The target is a bacterial phosphatase of the PAP2 family. Its binding site spans a helical stretch and nearby loops.

Target sequence: MVDTRAAVEAFDDRVEGWVDRVRGRPGLDRLFYSLSAVGDHGMIWLGFGLARSLRTADPIRSSLRFAALLGAESLLVNGLVKSLFDRTRPVHEGVRPLHLRQPLTSSFPSGHASSAFMSAVLLAEGSDGAAAYYTLASLVATSRCYVRIHHASDVVAGAAIGLGLGHLARRFDAAGWRNTIRGPRQGEA

The binder is a 64-residue miniprotein with two helices.

Starting sequence: DLKKIILKFLDKMFEKQKKKLLKKIKKPKTPKEKKEMKKIVKEEIEMLKMDFKIYKIIVIIAFL

All structures and binding effects here are computed estimates, not measurements. Each variant mutates the binder and is compared with the baseline, the best design so far.

## Variant 1

Binder Lys24 rests against target Leu104, while Tyr55 hydrogen-bonds to target Ser74 and packs against it and Leu75. Will the target be bound less tightly after Lys24Arg and Tyr55Asn?

Prediction: Yes, less tightly. No reliable binding arrangement emerges. Arginine resembles lysine, so the likelier cause is asparagine, which lacks tyrosine's reach and broad ring.

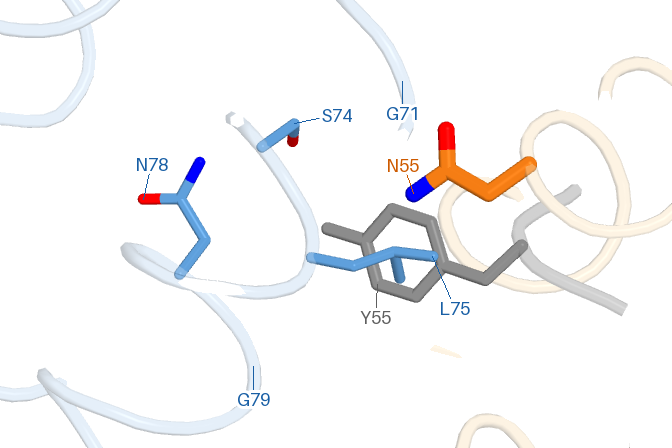
Tyr55Asn near target Ser74 and Leu75, with the old side chain gray, the new one orange and target residues blue. Dashes in these pictures mark polar contacts in a single prediction; the discussion ignores those that don't recur across predictions.

## Variant 2

Binder Met13 touches target Leu80. Glu44 forms a salt bridge with target Arg101 and touches Pro103 and Leu104. Does the binder hold the target better with Met13Glu and Glu44Lys?

Prediction: No, worse. Its placement becomes uncertain. Either mutation could be responsible: one puts charge against a leucine, and the other turns attraction to arginine into repulsion.

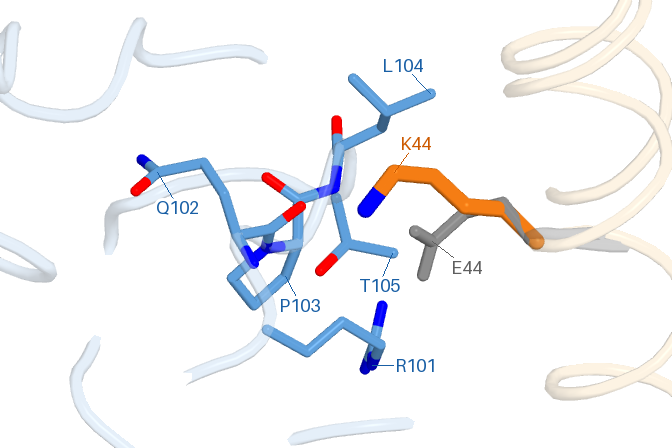
Glu44Lys near target Arg101 and Leu104, with the variant overlaid on the earlier design's pose.

## Variant 3

Binder Val41 only grazes target Leu104, and Glu44 pairs with target Arg101. Would Val41Ser and Glu44Ile be expected to raise or lower binding?

Prediction: Lower it, most likely. The complex has no dependable geometry. Isoleucine cannot form a salt bridge, suggesting that simply losing the negative charge is costly, though serine may contribute.

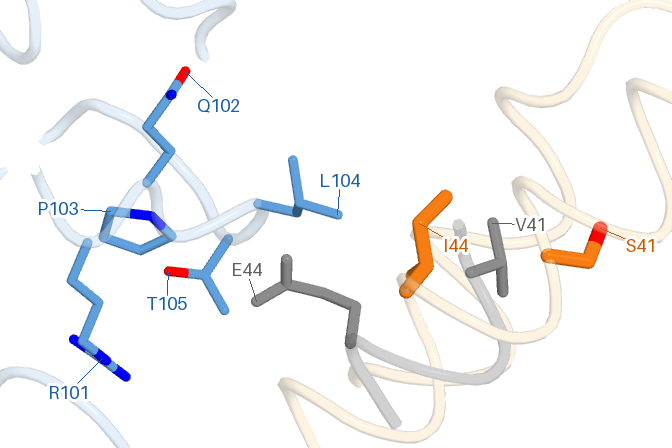
Glu44Ile and Val41Ser beside target residues Arg101 to Thr105.

## Variant 4

Binder Gln17 hydrogen-bonds to the target backbone at Asn78 and Gly79 and touches Ser83. Ile58 lies against target Gly71. Will the grip on the target weaken after Gln17His and Ile58Ala?

Prediction: No, it tightens. His17 keeps the Gly79 bond, and Ala58 touches both Ala68 and Gly71. Binder Met47 and Met50 gain contact with target His41, although Phe9 leaves target Leu80 and Lys20 loses some backbone bonds. Alanine may let the helices sit closer, but neither mutation is tested alone. Both enter the baseline.

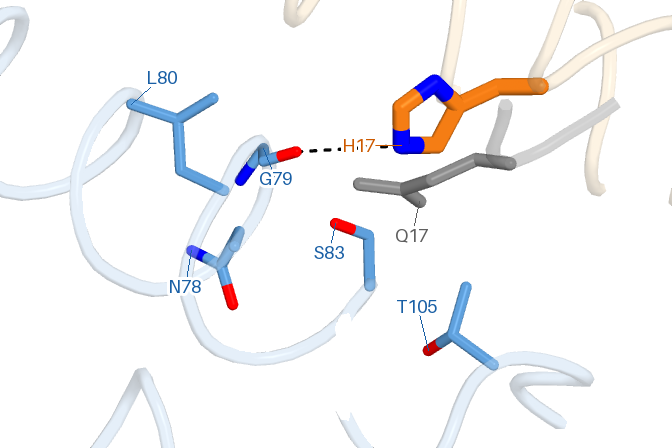
Gln17His near target Asn78, Gly79 and Ser83.

## Variant 5

Binder His17 bonds to the backbone of target Gly79, and Tyr55 engages target Ser74 and Leu75. Does binding improve with His17Phe and Tyr55Lys?

Prediction: No, it is far worse. The binder finds no convincing position. Phenylalanine cannot replace histidine's hydrogen bond, and lysine swaps a flat ring for a flexible, charged chain, so both sites may suffer.

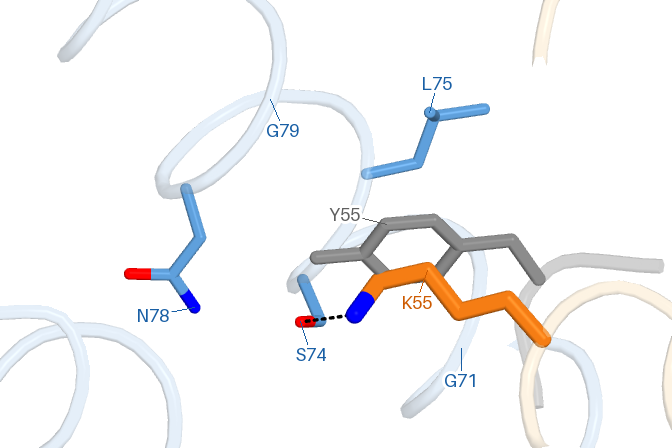
Tyr55Lys beside target Ser74 and Leu75.

## Variant 6

Binder Met47 packs against target His41 and Arg101, and Asp51 hydrogen-bonds to His41. Should Met47Gln and Asp51Gln raise or lower binding?

Prediction: Lower it, most likely. How the proteins meet is left unresolved. Glutamine may pack less well than the nonpolar methionine, and the loss of aspartate's hydrogen bond could also matter.

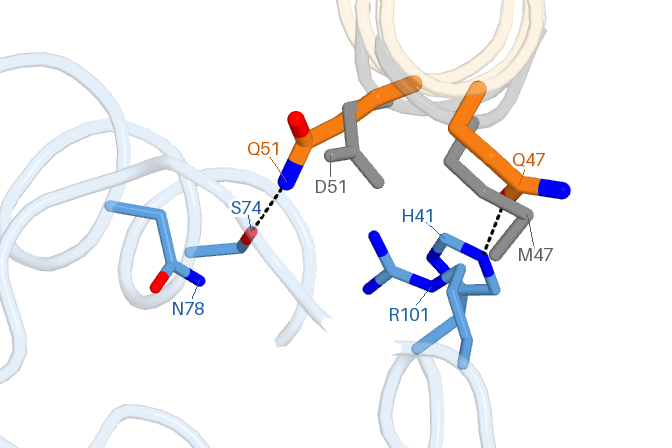
Met47Gln and Asp51Gln near target His41 and Arg101.

## Variant 7

Binder Met50 touches target His41, while Tyr55 sits against target Ser74 and Leu75. Will the target be held less tightly after Met50Gly and Tyr55Trp?

Prediction: Yes, less tightly. No trustworthy complex results. Tryptophan is aromatic but bulkier and lacks the hydroxyl, while glycine removes a side chain and tends to loosen helices. Either could explain the decline.

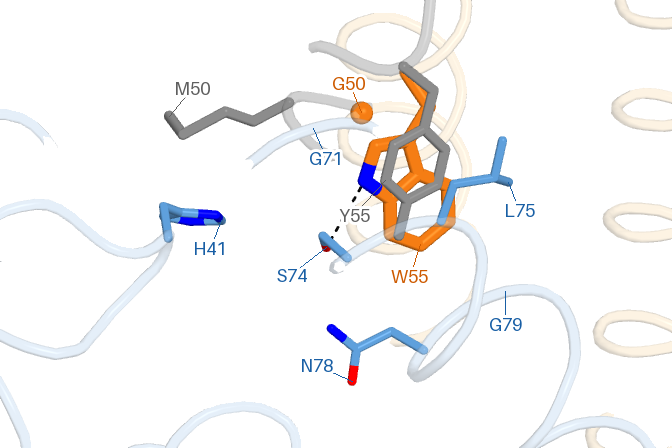
Tyr55Trp and Met50Gly with target His41, Ser74 and Leu75.

## Variant 8

Binder Leu10 touches target Leu75, and Met13 lies across target Leu75, Gly79 and Leu80. Does the binder hold the target better with Leu10Ile and Met13Leu?

Prediction: Yes, far better. Ile10 retains Leu75, and Leu13 covers Gly79 and Leu80. Binder Phe9 returns to target Leu80 and Lys16 bonds to the backbone of target Ser83, though Met47 and Met50 leave target His41. Leucine, less flexible than methionine, may seat the first helix better on this hydrophobic patch, but the credit belongs to the pair. Both are carried forward.

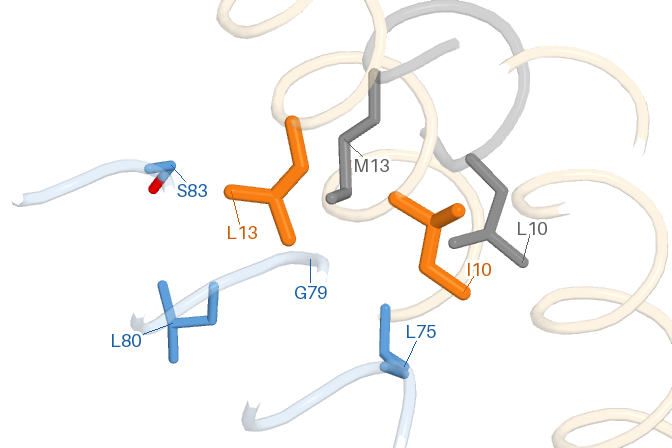
Met13Leu and Leu10Ile against target Leu75, Gly79 and Leu80.

## Variant 9

Binder Ile40 touches target Leu104, and Met47 touches target Arg101. Would Ile40Met and Met47Tyr be expected to raise or lower binding?

Prediction: Neither; binding stays about level. Met40 adds target Gln102, and Tyr47 reaches target Asp40 and hydrogen-bonds to His41 and Arg101. However, binder Lys16 loses target Ser83 and His17 loses a bond to target Asn78, perhaps cancelling the gains. The baseline stands.

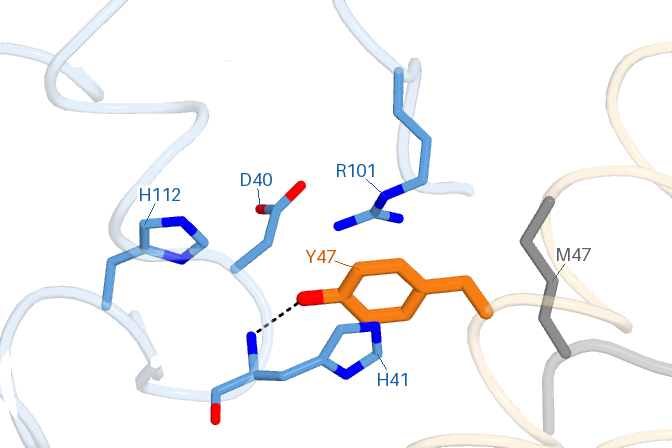
Met47Tyr among target Asp40, His41 and Arg101.

## Variant 10

Binder Lys16 bonds to the backbone of target Ser83, and Tyr55 contacts target Ser74 and Leu75. Will binding weaken after Lys16Ile and Tyr55Asp?

Prediction: Yes, it weakens. Ile16 only brushes Ser83. Asp55 still bonds to Ser74 and touches Leu75, but no longer packs against Ser74. A hydrogen bond may be insufficient without tyrosine's ring, although losing lysine's bond could also explain the result.

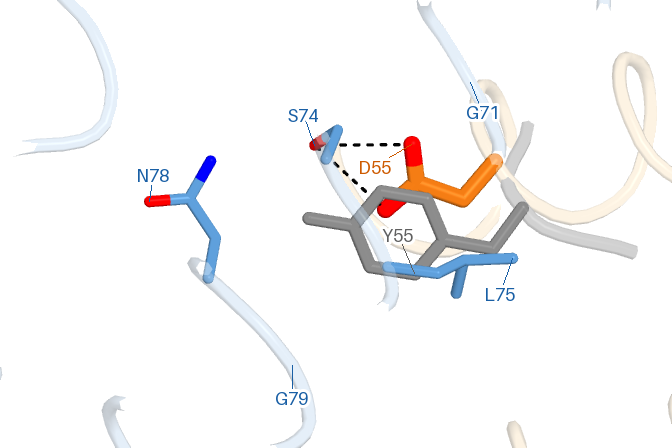
Tyr55Asp beside target Ser74 and Leu75.

## Variant 11

Binder Met47 rests on target Arg101, and Asp51 now barely reaches target His41. Does binding improve with Met47Tyr and Asp51Gln?

Prediction: No, it is about the same, and neither mutation is kept. Tyr47 again spreads across target Asp40, His41 and Arg101, and the first helix again loses bonds to target Asn78 and Ser83. Gln51 makes only glancing contacts. Its tolerance here points to Met47Gln as the problem in variant 6, though the baselines differ.

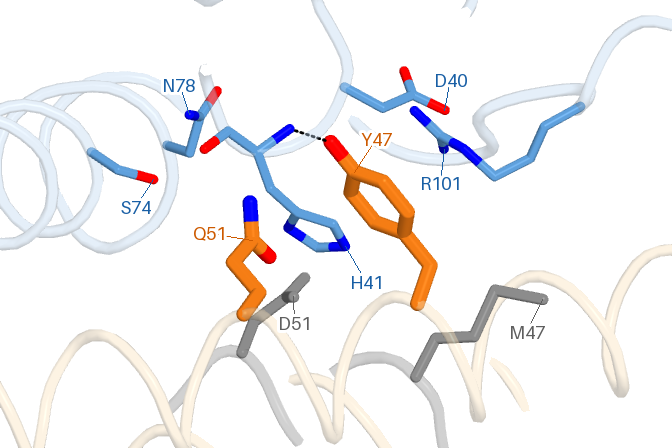
Met47Tyr and Asp51Gln near target Asp40, His41 and Arg101.

## Variant 12

Binder His17 bonds to the target backbone at Asn78 and Gly79, and Glu44 pairs with target Arg101. Should His17Tyr and Glu44Arg raise or lower binding?

Prediction: Lower it sharply, most likely. Tyr17 keeps those bonds and adds one to target Ser83, while Arg44 bonds to the backbone of target Gln102. Binder Asp51 takes over the Arg101 salt bridge, but Phe9 and Leu13 leave target Leu80. The new bonds apparently cannot offset the reversed charge and lost packing.

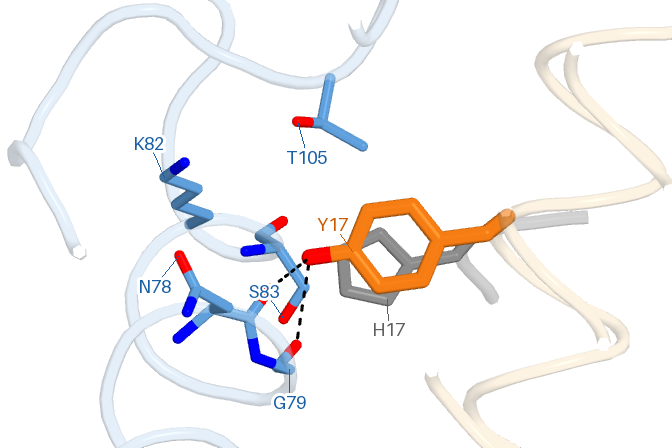
His17Tyr near target Asn78, Gly79, Ser83 and Thr105.

## Variant 13

Binder Ala62 skims target Ala68, and binder Leu64 skims target Arg61. Will the target be bound less tightly after Ala62Leu and Leu64Tyr?

Prediction: No, about equally tightly. Leu62 packs against target Ala68 and Leu69, while Tyr64 finds no lasting partner. This end of the binder seems peripheral, and the baseline is retained.

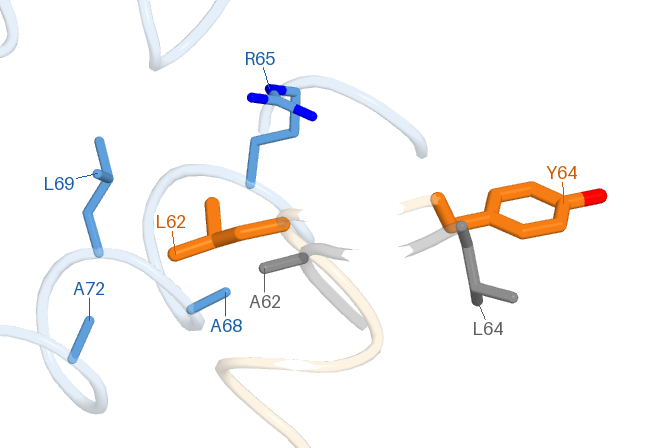
Ala62Leu and Leu64Tyr near target Arg65, Ala68 and Leu69.

## Variant 14

Binder His17 bonds to target Asn78 and Gly79 and packs against Lys82 and Ser83. Leu21 touches target Leu104. Does the binder hold the target better with His17Gln and Leu21Trp?

Prediction: No, much worse. Gln17 retains only the Gly79 bond. Trp21 reaches target Leu104 and Thr105, but binder Phe9 and Leu13 lose target Leu80. Tryptophan's bulk may displace the helix, or glutamine may anchor it less well.

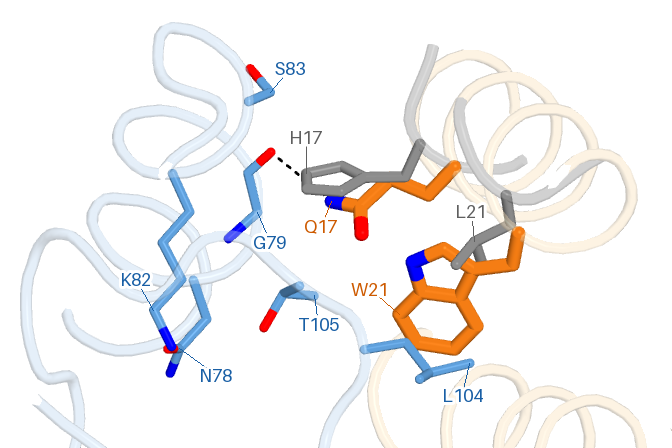
His17Gln and Leu21Trp near target Gly79, Leu104 and Thr105.

## Variant 15

Binder Asp1 and Lys4 have no persistent target contacts. Would Asp1Ser and Lys4Asn be expected to raise or lower binding?

Prediction: Neither; it would likely stay unchanged. The replacements also stay clear of the target, which probably explains the lack of effect. They are not kept.

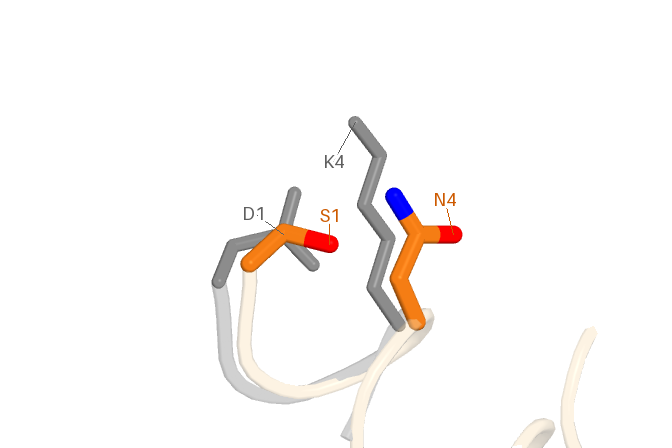
Asp1Ser and Lys4Asn, with no target residue close enough to draw.

## Variant 16

Binder Ile10 packs against target Leu75, and Ile61 against target Leu64 and Ala68. Will the grip on the target weaken after Ile10Tyr and Ile61Val?

Prediction: Yes, greatly. Tyr10 still touches Leu75, but binder Tyr55 loses that contact, and the shorter Val61 misses Ala68. Crowding at one site and underfilling at the other may outweigh new contacts from binder Asp51 to target His41 and Arg101.

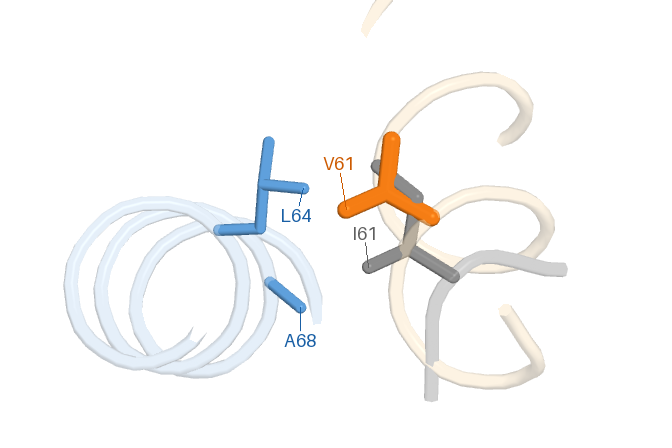
Ile61Val beside target Leu64 and Ala68.

## What the target wants

The best design is variant 8, carrying Leu10Ile, Met13Leu, Gln17His and Ile58Ala. It is predicted to bind far better than the start, with a confidently modelled interface.

Final sequence: DLKKIILKFIDKLFEKHKKKLLKKIKKPKTPKEKKEMKKIVKEEIEMLKMDFKIYKIAVIIAFL

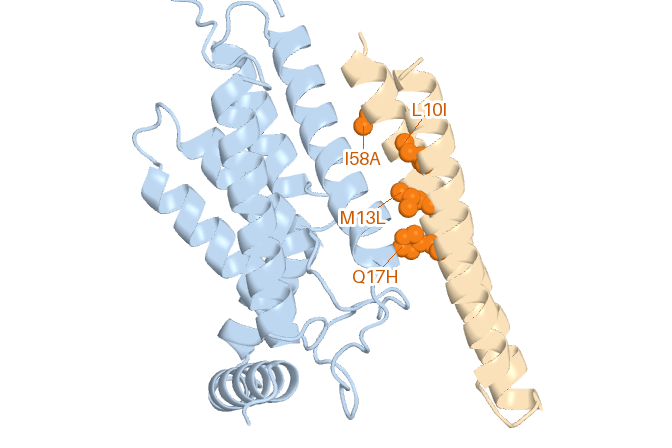
The final complex, with the target pale blue, the binder pale orange and side chains that differ from the start as orange spheres.

Because the mutations come in pairs, preferences at single positions are inferences. On the binder's first helix, the predictions favor hydrophobic Phe9, Ile10 and Leu13 over target Leu75, Gly79 and Leu80. Further along, they favor side chains that can hydrogen-bond to the target backbone between Asn78 and Phe85: Lys16, His17 and Lys20. Binder Leu21, Lys24 and Ile40 pack around target Leu104.

On the second helix, they favor negative Glu44 opposite target Arg101, with methionine or tyrosine at 47. Tyr55 offers target Ser74 and Leu75 both a hydroxyl and a ring. Small Ala58 suits target Gly71, and Ile61 reaches target Leu64 and Ala68.

The predictions argue against replacing binder His17, Glu44 or Tyr55, placing charge at 13, or putting large aromatics at 10 or 21. The binder's tips are tolerant, and extra contacts bring no predicted gain when they cost the first helix its hold.